# Reading a minibinder's interface with ACR

A tryptophan on a surface loop marks this site on ACR, a protein from Hyphomicrobiales. Beside it lie a largely hydrophobic pocket containing a glutamate, and a helix bearing charged and polar side chains.

The target sequence is: MKRTFGNWKMLAAAFLLLFGGLAVAQTEITFETSRLTLHTATGDHEIVVELAETEQQRQRGLMYRTELAPDHGMIFDLGQPRTASMWMANTLIPLDMVFIRTDGSVAGYYEQAEPGSKRVIASREPVKYVLELAGGQAQAYGLKPGDTVTGPALKQ

The 63-residue minibinder starts as: PHQLFFISDGYVYIGGLKFSKEQLEKFLKKYGQSEDFFDAVFNDDLSEDDLQKLADLVEEYKQ

Predicted complex (target, then binder):
């Protein structure tokens, strides 16, 4: 009796195809847009944001983007407050990551995340949202922990 | 992927992959990880260093 096809390799390939291989490059993931305002010491700054809400949207994020306008971003809704765990895999541009509490206050941020890095970037406390901006924009807006974020994108 | 790790509807999402509880247990056993590590992952109770280890295992698996 001939052995079955290499069942461990077939299982591993099936896992990869099911979870990763096809979904990365060819999945049509679209993002709705909304708005928010950063309230900093330098004033009020309106940002157009794409919404990352579904599991697929949050796993895709800004991967493969070659540009992001200074007044544009992506906001991740994590659902329940939690330690946000982010990385820069398949990301071609530098990003700032802003960690936002349920009440819209800024808990902290990580500036100039390195394109392509697979190092974990985590919030230091539970947060409900992560706002991603073009690298350097957190500083350009004068953003500080404790500043507030408002707008329809937070769905408060 | 931008959000590296989260749990939704009883599934663990890590590094672009989606694991059921049974799939995650088998995966971690294959890579020699303890039941305590599995429990920490599934209950979203990882330190940053342990989360980095999990991410590295997932990246090794993809190769």
């Amino acid at each position: 009796m001939k052995r079955t096809f290499g069942n461990w390799k077939m299982l591993a390939a099936a896992f990869l195809l099911l979870f990763g291989g096809l979904a990365v490059a060819q999945t049509e993931i679209t993002f709705e847009t909304s708005r928010l305002t950063l309230h900093t010491a330098t004033g009020d700054h309106e940002i157009v944001v794409e919404l990352a809400e579904t599991e697929q949207q949050r796993q895709r994020g800004l991967m493969y983007r070659t540009e992001l306008a200074p007044d544009h971003g992506m906001i991740f809704d994590l659902g329940q407050p939690r330690t946000a765990s982010m990385w820069m895999a398949n990301t071609l541009i530098p990003l700032d990551m802003v960690f936002i509490r349920t009440d819209g206050s800024v808990a902290g941020y990580y500036e100039q995340a390195e394109p392509g890095s697979k190092r974990v970037i985590a919030s230091r406390e539970p947060v409900k949202y992560v706002l991603e901006l073009a690298g350097g924009q957190a500083q350009a807006y004068g953003l500080k922990p404790g500043d507030t974020v408002t707008g329809p994108a937070l769905k408060q | 992927p931008h959000q590296l790790f989260f749990i939704s509807d009883g599934y663990v999402y890590i590094g672009g992959l989606k694991f059921s509880k049974e799939q995650l247990e088998k995966f971690l056993k294959k890579y020699g990880q303890s039941e305590d590590f599995f429990d920490a992952v599934f209950n979203d109770d990882l330190s940053e260093d342990d989360l980095q280890k999990l991410a590295d295992l997932v990246e090794e698996y993809k190769q």

Every structure here is a model, and every verdict on binding comes from computed interface scores, with no experiment behind it.

At the start, the binder's N-terminal loop runs along target S85 to W87, with binder H2 in the pocket near target E132. Its strands face target E55, R58 and Q59, and its third helix meets target V120. Each mutant is made from, and compared with, the incumbent, the best design so far.

## The N-terminal loop and its neighbours

What happens with F5W/E48I, in the first strand and third helix? The mutant ranks far lower. Binder F5 only grazes the target, as does W5, and I48 loosens the contact with target A122. These small changes do not explain so large a drop.

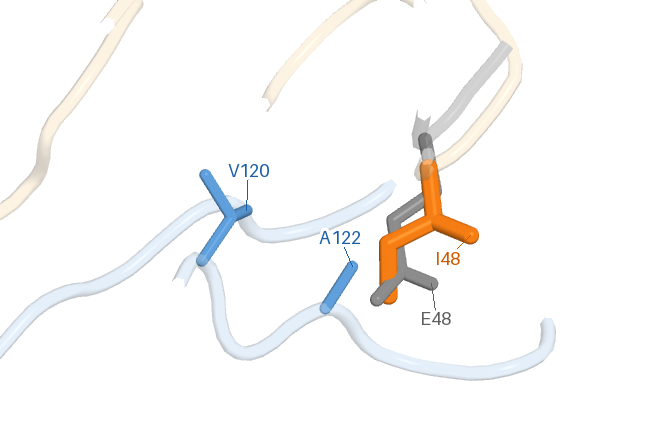
E48I near target V120 and A122, with the old side chain gray, the new one orange and target residues blue. These views use one predicted model apiece and draw its polar contacts as dashes; a bond that most other predictions lack is treated as absent in the text.

How does P1I/H2N fare at the tip of the chain? Computed binding goes down. The positions trade places: binder I1 enters the pocket among target F76, L95 and M97, while N2 sits outside, giving up histidine's hydrogen bonds to target T91 and E132.

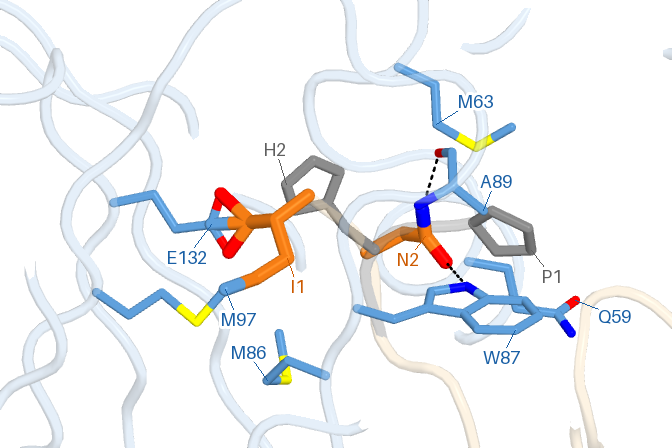
P1I/H2N with target Q59, M63, W87, M97 and E132.

What about L4A/F5K, where the loop joins the strand? It is far inferior by the score, with no reliable placement on the target. Alanine shortens a side chain that lay against target M86, W87 and V120, and lysine may bring positive charge near target R82. Either could contribute.

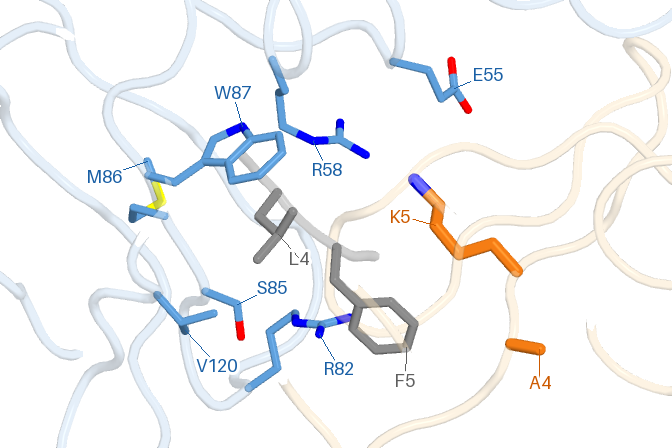
L4A/F5K laid onto the earlier pose, with target R82, M86, W87 and V120.

And H2N alone? It is predicted to improve binding and becomes the incumbent. Binder N2 rests against target Q59 and M63 and hydrogen-bonds to W87 through both backbone and side chain, while binder P1 moves into the pocket. By comparison, P1I appears to be the liability in the earlier pair.

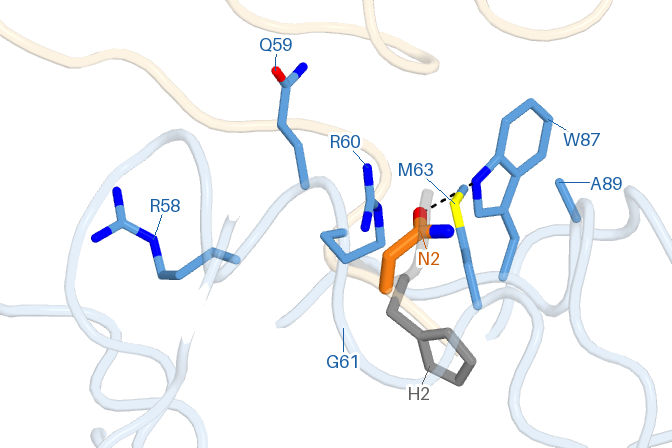
H2N with target Q59, M63, W87 and A89.

What does L4A do by itself? It ranks lower. Alanine keeps the backbone hydrogen bond to target S85 and still touches M86 and W87, but falls short of V120. Leucine's hydrophobic reach probably matters.

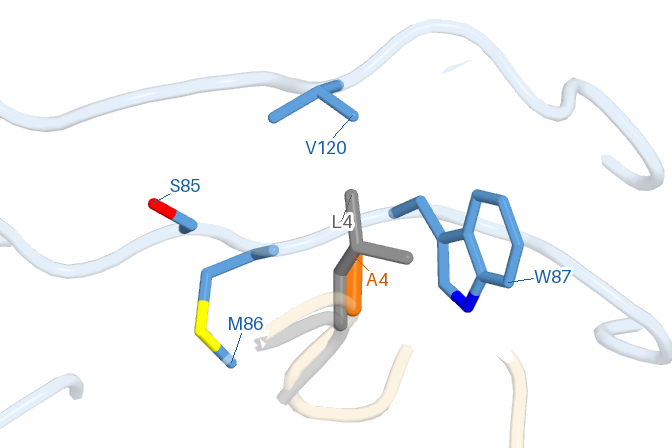
L4A with target S85, M86, W87 and V120.

How about P1I/I14N, at the tip and in the second strand? Computed binding falls sharply, and the pose is uncertain. Binder P1 had fitted against target L95 and M97, whereas I14 only brushed target Q59. Isoleucine may crowd the pocket, and asparagine may unsettle the binder's fold.

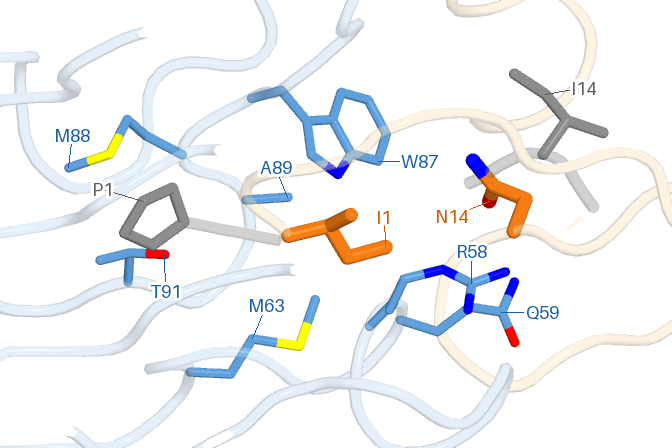
P1I/I14N laid onto the earlier pose, with target Q59, W87, M88 and T91.

What follows from P1Y/I7Q, at the tip and in the first strand? This mutant ranks far lower. Tyrosine reaches target M86 but lacks proline's contact with L95, and binder L4 and L51 lose contacts with target M86 and V120, respectively. Binder position 7 stays peripheral, so the ring may be displacing its neighbours, though its effect is not isolated.

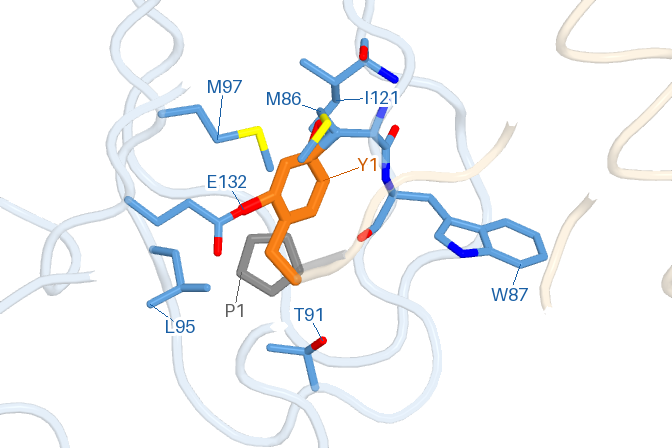
P1Y with target M86, L95, M97 and E132.

Does N2H/Q3M shift the balance in this loop? Computed binding is about level, and the incumbent stays. Histidine now lies outside the pocket, bonding to target W87 as asparagine does. Methionine gives up a side-chain hydrogen bond to target R58 but reaches F76 and L78, perhaps an even trade.

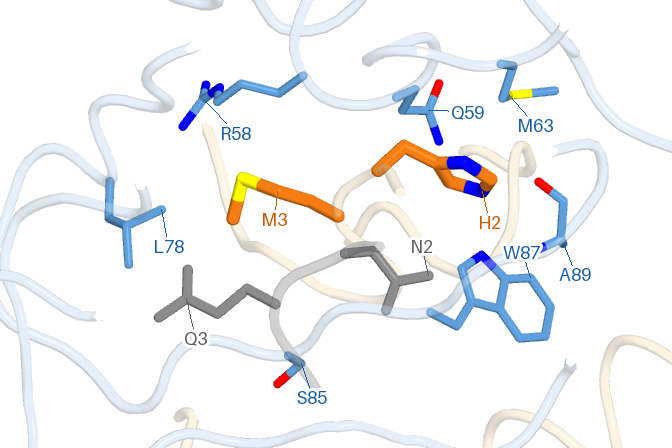
N2H/Q3M with target R58, L78, W87 and A89.

## The strands, the third helix and the pocket

What does F6I do in the first strand? It ranks about the same and is not kept. Isoleucine retains contact with target E55 and R58 but loses Q59. New hydrogen bonds to target A89 and S85 may offset one lost between binder S8 and target E55.

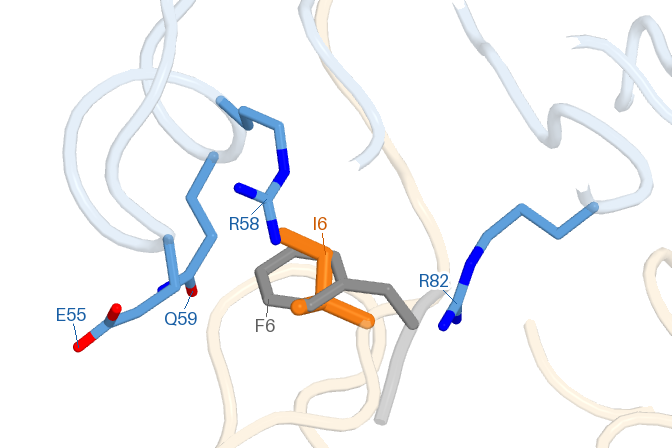
F6I with target E55, R58 and Q59.

Where does L17R/E48D, in the third strand and third helix, land? It is far inferior by the score. Binder L17 had offered a backbone hydrogen bond to target Q59, and E48 had touched target V120. Without a dependable pose, the cause remains open.

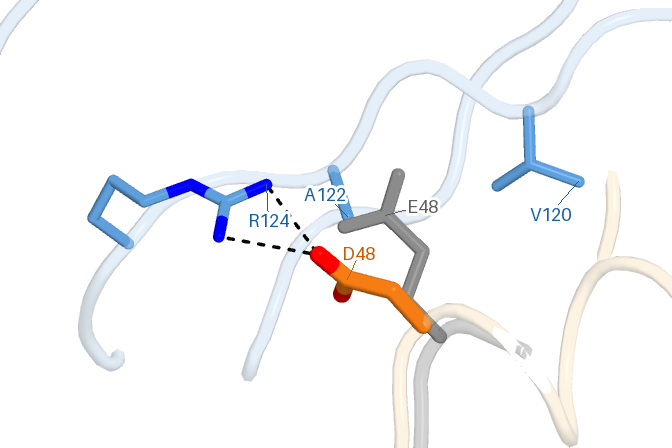
E48D with target V120, A122 and R124.

What of P1G/L51K, at the tip and in the third helix? The pair is predicted to strengthen binding, and both substitutions carry forward. Glycine sheds proline's hydrophobic contacts, but its backbone hydrogen-bonds to target T91 and E132, a plausible partner for the chain's free amino group. Binder K51 exchanges contact with target V120 for a hydrogen bond to S85. Neither earns sole credit.

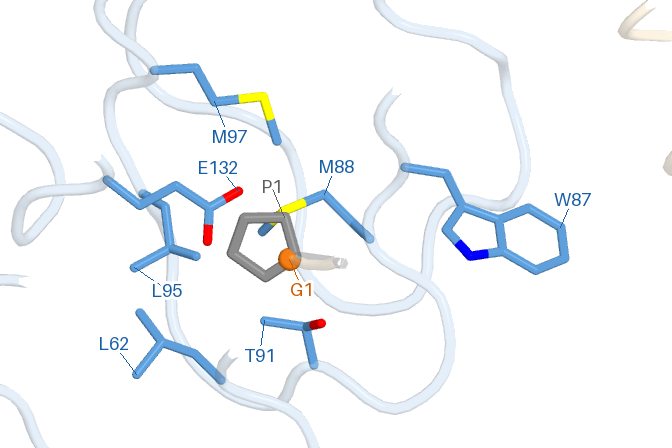
P1G with target L62, T91, L95 and E132.

How do two alanines, G1A/L4A, compare? They rank far lower. Binder A1 loses the hydrogen bond to target T91, and A4 loses contact with target M86 and V120. L4A was already unfavorable alone, and the added methyl at the tip may compound that.

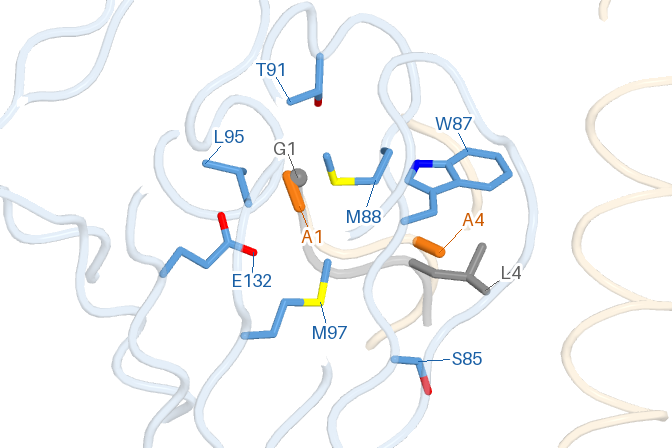
G1A/L4A with target S85, W87, T91 and E132.

What comes of Q3K/Q52Y, in the loop and third helix? Computed binding drops steeply, leaving no trustworthy pose. Binder Q3 had hydrogen-bonded to target R58, and Q52 to the backbone of target K118 and V120. Lysine may be repelled by the arginine, and tyrosine cannot reproduce an amide's bonding pattern.

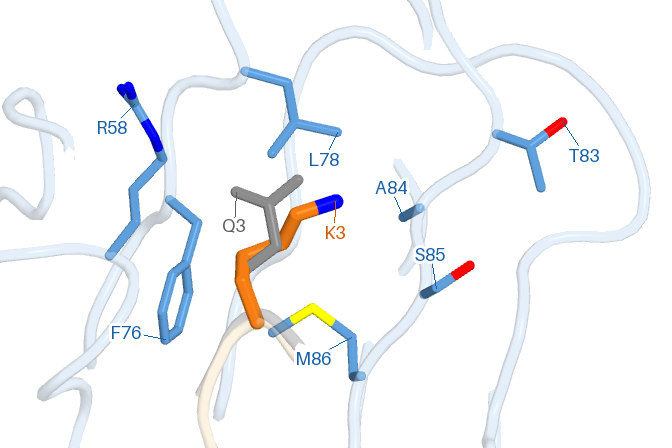
Q3K with target R58, F76, L78 and M86.

And L4V/K51E, in those same segments? The ranking hardly moves, so the incumbent remains. Unlike alanine, valine still spans target M86, W87 and V120. Glutamate keeps the hydrogen bond to target S85 and adds a salt bridge to R82, suggesting that binder position 51 accepts either charge.

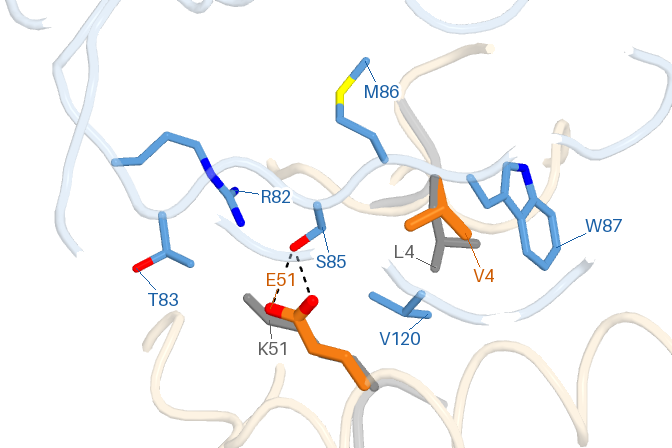
L4V/K51E with target R82, S85, W87 and V120.

## The sheet face and the rim of the site

What does D9G/Y13E do to the binder's hairpin? It is predicted to weaken binding. Glycine removes a negative charge near target E55, but glutamate introduces another where tyrosine lay against E55 and Q59. That E55 contact disappears, and binder F6 loses target R58 and Q59, perhaps outweighing any relief.

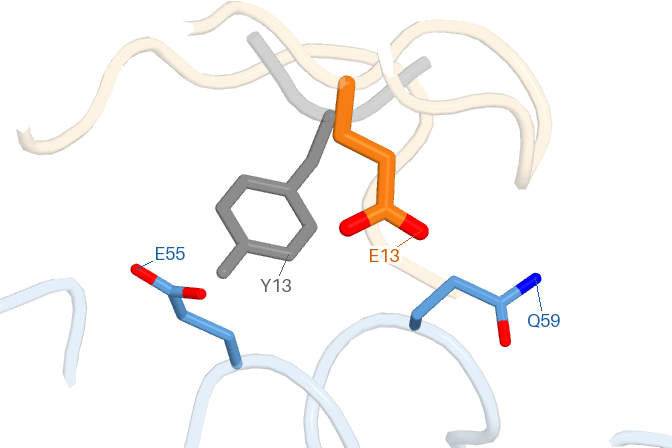
Y13E with target E55 and Q59.

How does F6E fare on the same face? It ranks lower. Glutamate forms a salt bridge with target R58, but sits near the like-charged E55 and loses Q59. Since isoleucine is tolerated here, charge is a likelier problem than the missing ring.

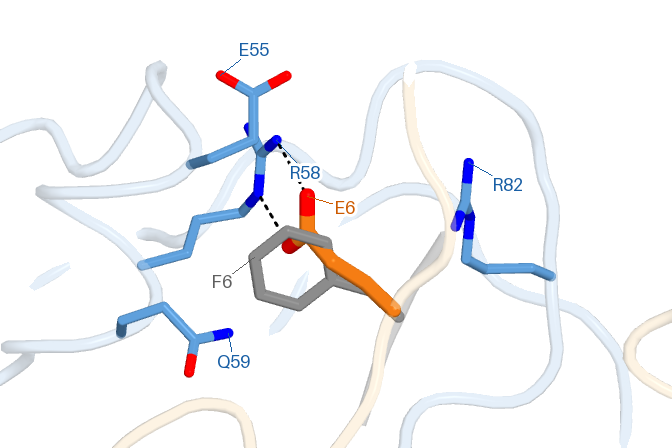
F6E with target E55, R58 and Q59, the old binder laid onto the new pose.

What about G1M/I14K, at the tip and in the second strand? It is predicted to impair binding greatly, and its placement is unresolved. Methionine may disturb glycine's backbone bonds in the pocket, while lysine replaces a hydrophobic residue that may support the binder's fold.

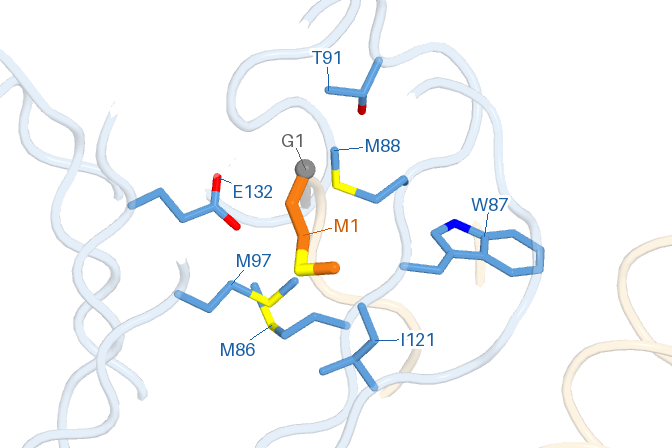
G1M with target M88, T91, M97 and E132.

Where does G15Y/L17S, in a turn and the following strand, rank? It ranks far lower. Tyrosine meets target W87 and hydrogen-bonds to K118, but binder position 17 loses its backbone bond to target Q59. Binder E59 and L4 also lose target W87 and M86, respectively, possibly through crowding by the ring.

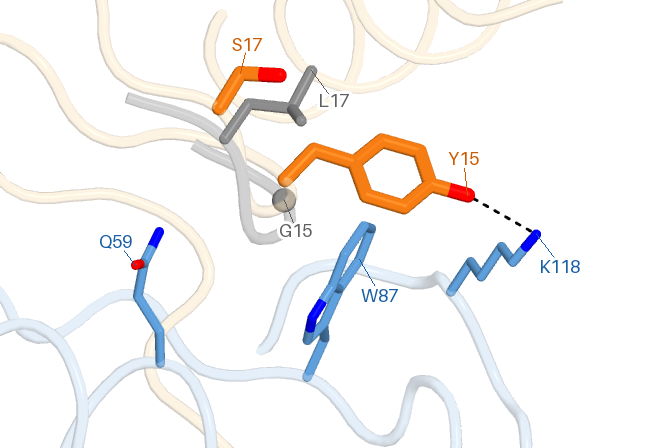
G15Y/L17S with target Q59, W87 and K118.

What does G15A/E48L do, in that turn and the third helix? Computed binding goes up, and the mutant becomes the incumbent. Alanine settles against target W87, which glycine only skimmed, and leucine contacts target V120 where glutamate touched A122. Modest added hydrophobic contact probably helps, although the two contributions cannot be separated.

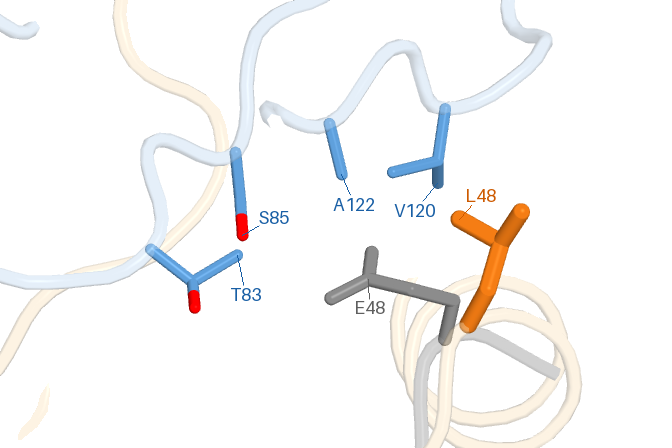
E48L with target V120 and A122.

## The assembled interface

The best design carries P1G/H2N/G15A/E48L/L51K and ranks far higher than the start, with a confidently modelled interface.

Its sequence is: GNQLFFISDGYVYIAGLKFSKEQLEKFLKKYGQSEDFFDAVFNDDLSLDDKQKLADLVEEYKQ

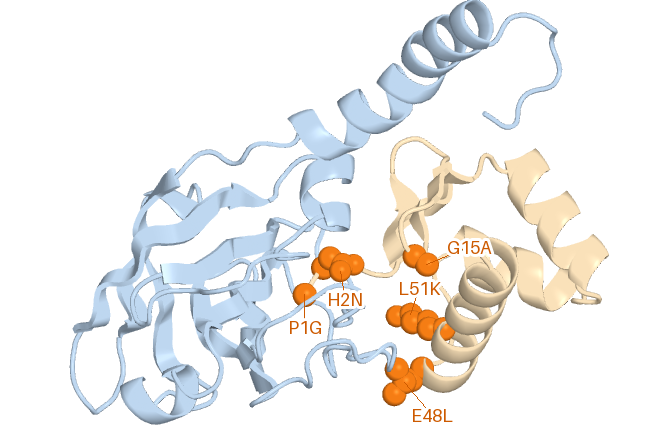
The final complex, with the target pale blue, the binder pale orange and side chains that differ from the start as orange spheres.

What, then, does this target want? The predictions favor an N-terminal loop whose backbone hydrogen-bonds to target L62, W87, R58 and S85. Along that binder loop, they favor glycine at position 1 in the pocket, a hydrogen-bonding side chain at 2 beside target W87, and an uncharged glutamine or perhaps methionine at 3. Position 4 does best with a hydrophobic side chain that reaches target V120.

Around this core, they favor a hydrophobic residue at binder position 6 and retaining Y13 against the target helix, along with I14, L17 and Q52, though these four were changed only in pairs. Binder A15, L48 and a hydrogen-bonding residue at 51 complete the rim, also on paired evidence.

The predictions argue against bulk at binder position 1, alanine at 4, and added negative charge facing target E55. A new salt bridge or hydrogen bond can accompany lower computed binding, so each gain has to be weighed against the contacts lost around it.